# A nanobody against a cupin domain

A strand valine, offering both a hydrophobic side chain and a backbone open to hydrogen bonding, marks this site on the target, a cupin domain-containing protein from Dadabacteria bacterium.

Target sequence: MHVKKIDDIESEVLESANGVSRQMLIGPDEGPNFSMRKLVIEPGGGIPAHTSGAEHEQYVLGGTARVGIGDQVYEVAKGDIVFIPAGELHWYEAYGEEPFELLSVLPNRDNEMVFAK

Starting nanobody (VHH): EVQLVESGGGLVEAGGSLRLSCVASGLTVEDYAMAWFRQVPGQEREFVSHISRIGDAGYYADSVKGRFTISRDNAKNAMYLQMNELKPDDTAVYYCAAQRFRDLAINNPDAYAFWGQGTQVTVSS

The two are predicted to dock like this:
Amino acid sequence: MHVKKIDDIESEVLESANGVSRQMLIGPDEGPNFSMRKLVIEPGGGIPAHTSGAEHEQYVLGGTARVGIGDQVYEVAKGDIVFIPAGELHWYEAYGEEPFELLSVLPNRDNEMVFAK
Amino acid sequence: EVQLVESGGGLVEAGGSLRLSCVASGLTVEDYAMAWFRQVPGQEREFVSHISRIGDAGYYADSVKGRFTISRDNAKNAMYLQMNELKPDDTAVYYCAAQRFRDLAINNPDAYAFWGQGTQVTVSS
């Protein structure tokens, strides 16, 4: 399948995070090198601090969040571009009244999330 | 001309409270993310707290989280820092700042283009 509509893709809850859902837009079964996913974080929700062996290339589709990358903290909003280096500790906290929506592309290799204790 | 003027500093005993104010002229506080930093002589400025422009969401350094509360009053063109359970380690000059560079980290002083002159907070044991 070469063209898909995002409304036809099931959303799944990420149990390891607060108020976070994910759509796997292009998975490893379709794209052997990279996955594309959409994340939605409800206002006040977030993804706890974690690392991954894979770099993340991300585009903010909507909403606002604080993003921790190493010891630096950034505010991001629609149209912003976020790069997470491989191995870098990072976290997200959505704020404001609208859900934070993030398009994320990452390699299929070594992309396991490892949460900080 | 942009001016940020801090007030509300002073001498207080450990465990006490102070409320700092930052009143702006030449800029509209509602249009900016704002922050408090503090500095001890001979040390670099330390991030204390940040308030987002959208949603008035506060973010705090670990050393003050749970004790300090940042807020703003757009009608008074002012930002505040309520400081409770003060400790001697909180002794510093406190500066308010308005963020200009959104591509820099909120806890990095370089993200801020407008600074106040500071107000001294001294916490005695």

All structures and effects on binding here are computed, so they are plausible estimates rather than measurements.

That valine is target V73. The binder's CDR3 lies along its strand and reaches target D80, while CDR2 covers target R66, E75, W91 and Y95. Every swap is in the binder, and each step is compared with the current lead, initially the starting nanobody.

## The V73 strand and the R66 patch

Step 1. As far as predicted binding goes, I106F with N107Y is strongly detrimental. In the current lead, I106 pairs backbone to backbone with target V73, and N107 hydrogen-bonds to the backbone of target D71 and V73. Adjacent aromatics may crowd this strand, but the variant cannot be placed reliably.

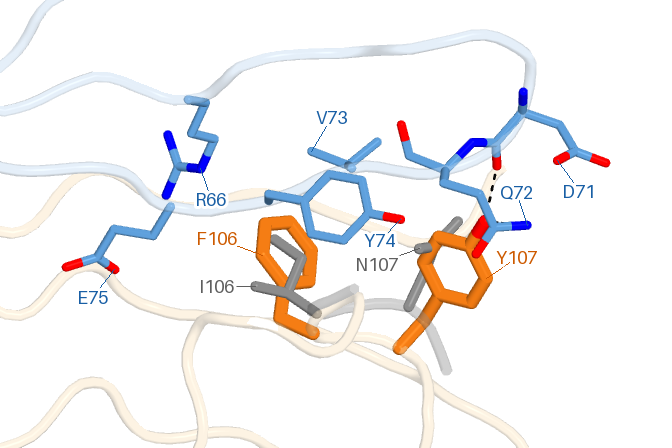
I106F and N107Y near target R66 and D71 to E75, with old side chains gray, new ones orange and target residues blue. The close-ups each come from a single predicted structure, whose polar contacts are dashed; some don't hold up in repeat predictions, and the text doesn't count them.

Step 2. What A57S, Q99M and R100K do, basically, is leave predicted binding as it was. S57 keeps alanine's contact with target Y95 and adds a hydrogen bond to target R66, with no evident net benefit. M99 loses a faint contact with target E75, and position 100 stays unengaged. The starting design remains the current lead.

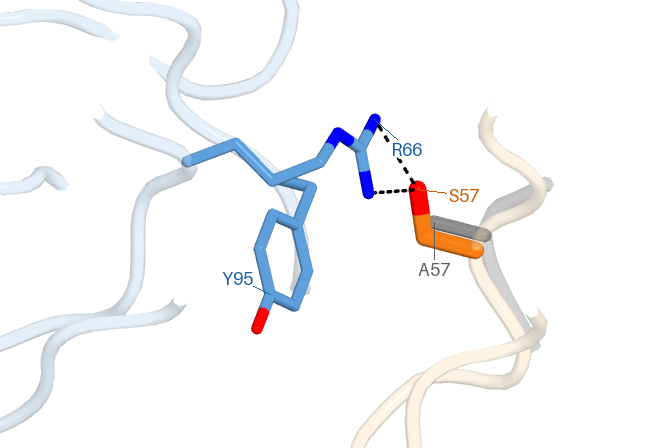
A57S beside target R66 and Y95.

Step 3. The G58A, L104G variant looks like a better binder in the prediction and becomes the current lead. Before and after, position 58 only grazes target R66, and position 104 target Y74. Elsewhere, binder F101 settles against target E75 and A77, and binder D56 replaces S52 against target Y95. The benefit may be indirect, since adding or removing glycine changes the shapes a loop can take.

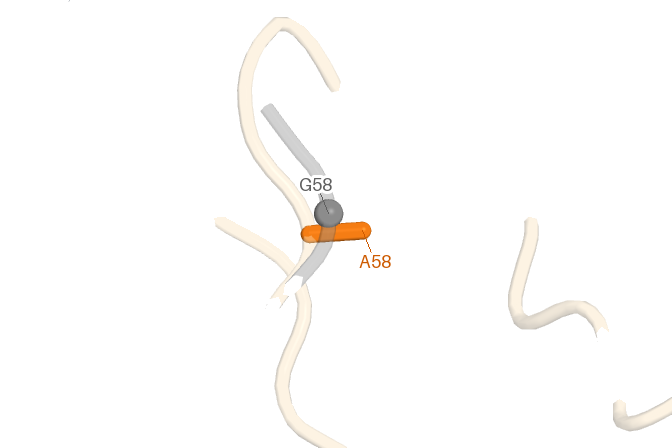
G58A, with no target residue near enough to draw.

## CDR3 from target D71 to D80

Step 4. For modelled binding, D56W, R102N and A105V together are very harmful. In the current lead, D56 rests on target Y95, A105 fits against target Q72 and Y74, and R102 forms a salt bridge with target D80 while also contacting target A77 and the K78 backbone. Asparagine lacks arginine's charge and reach, which may matter, though the variant has no dependable pose to inspect.

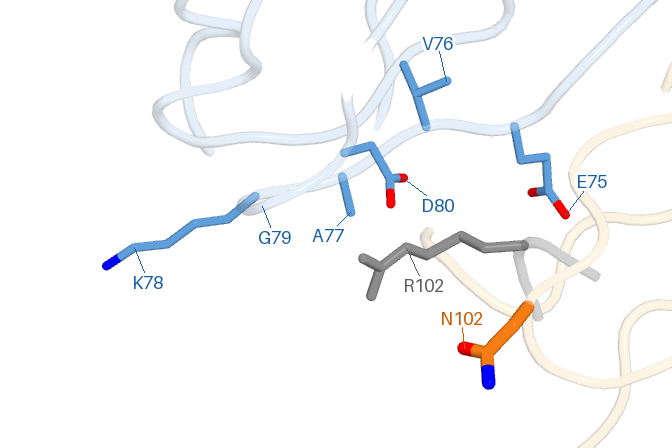
R102N, overlaid on the earlier design's pose, near target E75 to D80.

Step 5. What D56E and N107P do is sharply reduce predicted binding. E56 leaves target Y95, where binder S52 and I54 move in. P107 loses the hydrogen bonds to the backbone of target D71 and V73 and only brushes V73. Proline has no hydrogen-bond donor, so it probably suits this strand poorly.

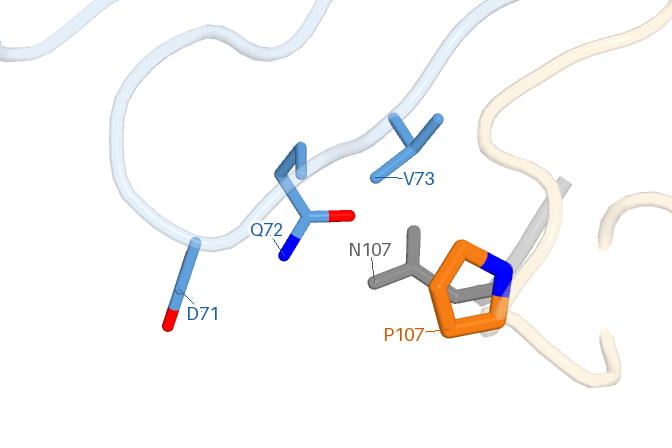
N107P beside target D71, Q72 and V73.

Step 6. The F101P, A105P, N107V variant is predicted to bind worse than the current lead. P105 keeps alanine's contacts with target Q72 and Y74, but P101 gives up those with target E75 and A77. V107 still touches target V73 without asparagine's hydrogen bonds, suggesting that hydrophobic contact is an incomplete substitute.

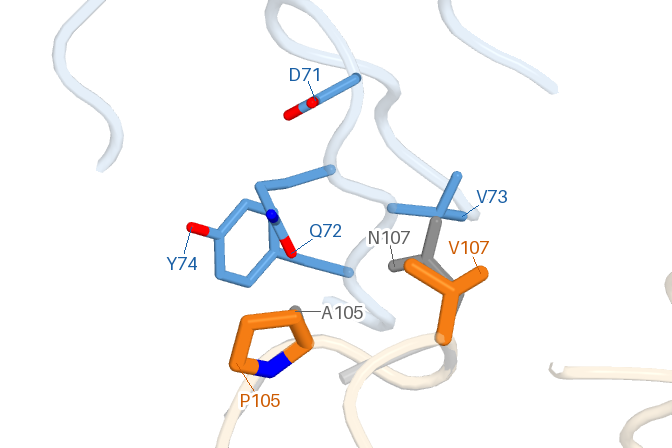
N107V and A105P along target D71 to Y74.

## CDR2 at target R66 and the flanks of CDR3

Step 7. As far as computed binding goes, A57S, D103L and N108T are beneficial, and all are carried forward. S57 stays against target Y95 and, unlike alanine, hydrogen-bonds to target R66 and E75. Previously unengaged, position 103 now skims target Y74 and D80, while T108 firms up a marginal contact with target Q72. Binder F101 loses its target contacts. A57S also appears in the neutral step 2, so the credit belongs to the combination in this setting.

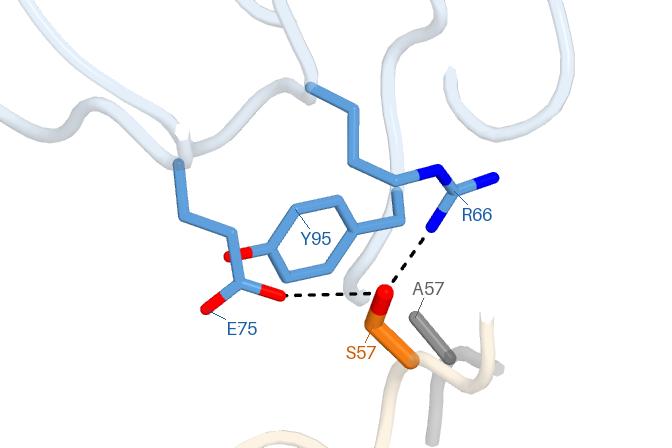
A57S among target R66, E75 and Y95.

Step 8. In essence, S57D, A58L and R102Q greatly weaken predicted binding. D57 stays on target Y95 but loses serine's hydrogen bonds, and L58, like alanine, hardly reaches target R66. Uncharged Q102 loses the salt bridge to target D80. Lost polar contacts in both loops are the likely cause.

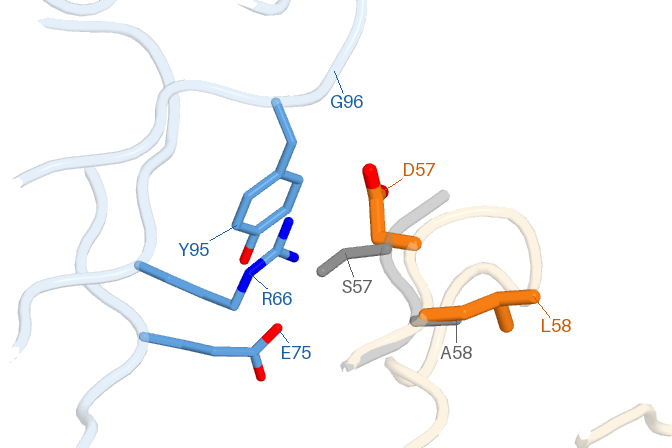
S57D and A58L near target R66, E75, Y95 and G96.

Step 9. The Q99M, F101N variant looks neither better nor worse than the current lead in the prediction and is not adopted. Neither position holds a lasting target contact before or after, which probably explains the tolerance.

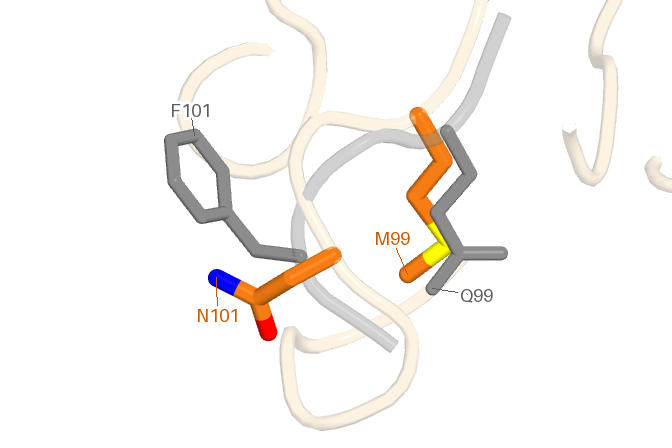
Q99M and F101N, with no target residue in drawing range.

Step 10. For expected binding, D56E, G104Y and N107D are highly detrimental. E56 again leaves target Y95, and Y104, despite its size, only grazes target Y74, as glycine does. D107 keeps the hydrogen bond to target V73 but loses the one to the backbone of target D71. Aspartate lacks asparagine's side-chain donor and brings negative charge toward an acidic residue, either of which could hurt.

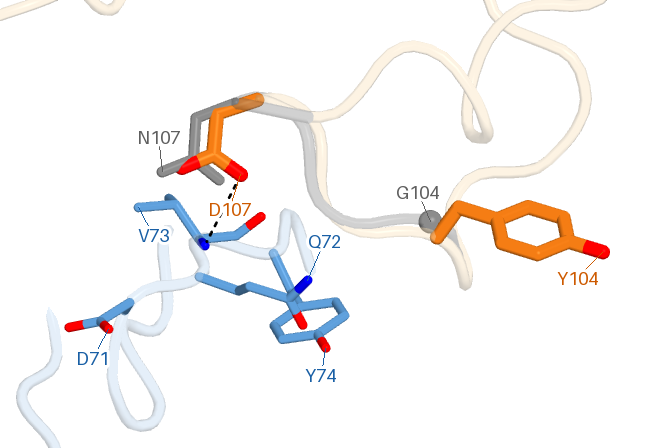
N107D and G104Y along target D71 to Y74.

Step 11. What A58P, F101N and A113G do is boost predicted binding, and this variant becomes the current lead. Position 58 goes from a glancing contact with target R66 to a hydrogen bond through its own backbone, while positions 101 and 113 remain unengaged. Binder S52 replaces D56 on target Y95, and binder S57 loses its bond to target E75. Proline may hold CDR2 in a useful shape, although its contribution is not isolated.

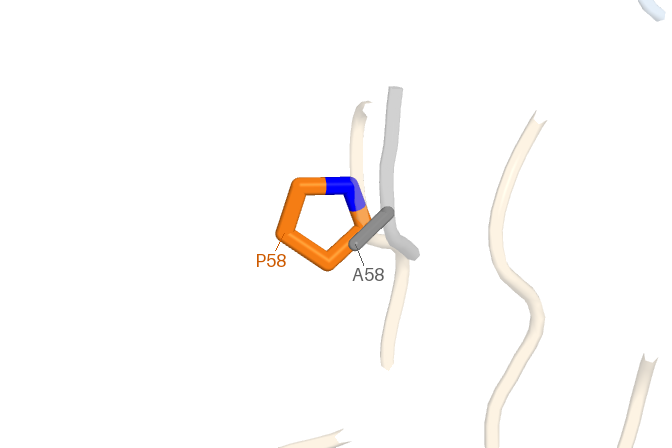
A58P, shown without target residues because none is close enough.

## Target E75, Y95 and the neighboring strands

Step 12. The A33H, H50K variant looks like a worse binder in the model. H33, like alanine, scarcely meets target E75, while K50 keeps histidine's contact with that residue and adds a salt bridge. These contacts do not explain the decline.

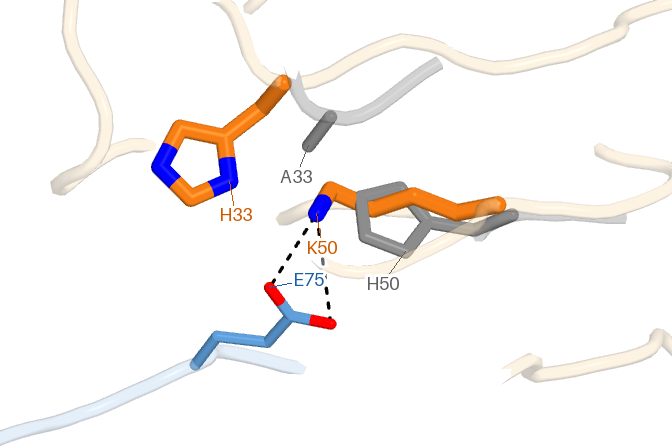
H50K and A33H beside target E75.

Step 13. As far as predicted binding goes, S52H, L103R and N107D are severely detrimental. In the current lead, S52 lies against target Y95, L103 skims target Y74 and D80, and N107 bonds to the target backbone. No trustworthy pose emerges, so the cause is uncertain, though the result agrees with the other replacements of N107.

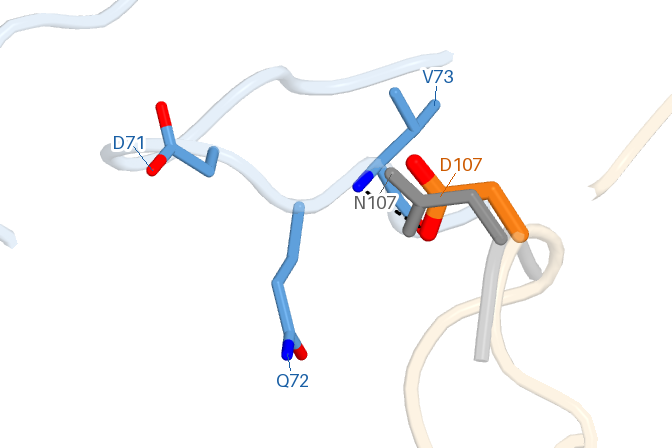
N107D near target D71, Q72 and V73.

Step 14. The effect of S57D, Y59E and I106F is a steep fall in modelled binding. D57 trades serine's hydrogen bond to target R66 for a salt bridge, and E59 pairs with the same arginine. F106 keeps the backbone bond to target V73 and spreads onto target R66, Y74 and E75. However, E59 loses tyrosine's packing against target V73 and W91 and sits near the like charge of target E93, costs that may outweigh the additions.

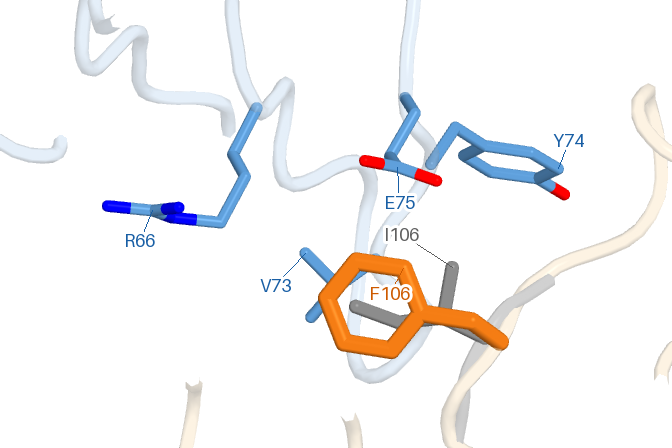
I106F among target R66, V73, Y74 and E75.

Step 15. The S52H, S57N, Y59F variant is expected to bind worse than the current lead. H52 adds a hydrogen bond to target Y95, N57 now bonds to target R66 through its own backbone, and F59 keeps tyrosine's packing partners. Binder H50 loses contact with target E75, but the contacts offer no clear explanation.

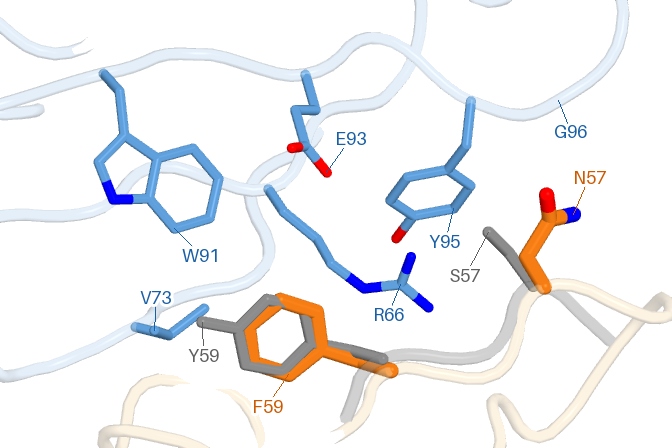
Y59F and S57N near target R66, V73, W91, E93 and Y95.

Step 16. For predicted binding, R102N with A105V is strongly detrimental. N102 loses the salt bridge to target D80. V105 keeps target Y74 but loses target Q72, as does binder T108, and a new backbone bond between binder G104 and target E75 does not appear to compensate. Every variant lacking R102 fares far worse, which implicates the salt bridge, although that residue is never swapped alone.

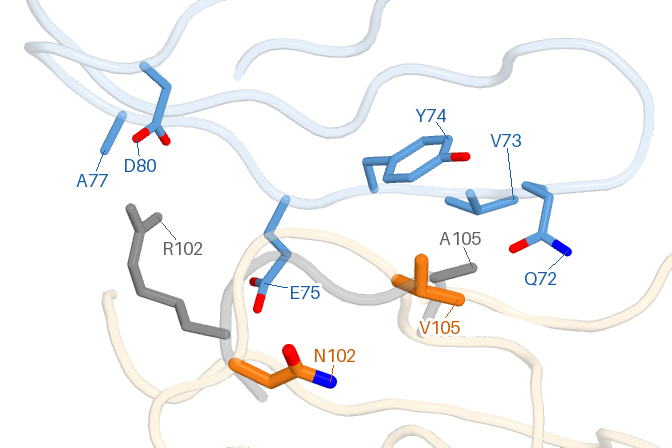
A105V and R102N near target Q72 to E75, A77 and D80.

## The whole interface

The best design overall comes from step 11. It carries A57S, G58P, F101N, D103L, L104G, N108T and A113G, has a confidently modelled interface, and is predicted to bind far better than the starting nanobody.

Final sequence: EVQLVESGGGLVEAGGSLRLSCVASGLTVEDYAMAWFRQVPGQEREFVSHISRIGDSPYYADSVKGRFTISRDNAKNAMYLQMNELKPDDTAVYYCAAQRNRLGAINTPDAYGFWGQGTQVTVSS

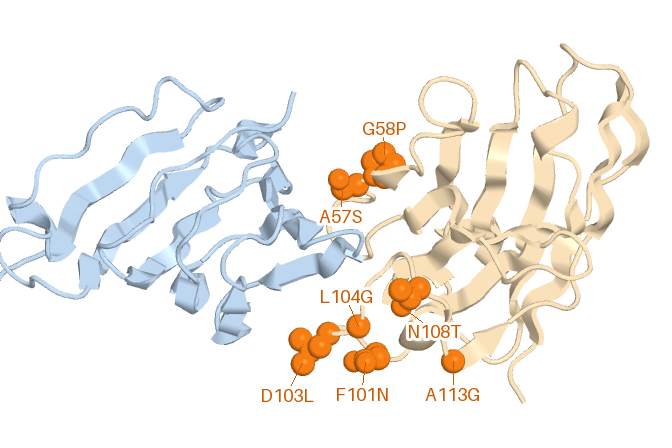
The final complex, with the target pale blue, the binder pale orange and side chains that differ from the start as orange spheres.

Because the swaps come in groups, preferences at single positions are inferences. In CDR3, the predictions favor a small alanine at 105 against target Q72 and Y74, isoleucine at 106 with its backbone paired to target V73, and asparagine's neutral amide at 107 for the backbone of target D71 and V73. They also favor a long, positive arginine at 102 for target D80, and accommodate threonine at 108 against target Q72.

In CDR2, they favor histidine at 50 against target E75, small serines at 52 and 57 beside target Y95, proline at 58 next to target R66, and aromatic tyrosine at 59 over target R66, V73 and W91.

They disfavor combinations that replace binder R102 or N107, enlarge positions 105 or 106, or put acidic side chains at 57 or 59, even where a new salt bridge forms.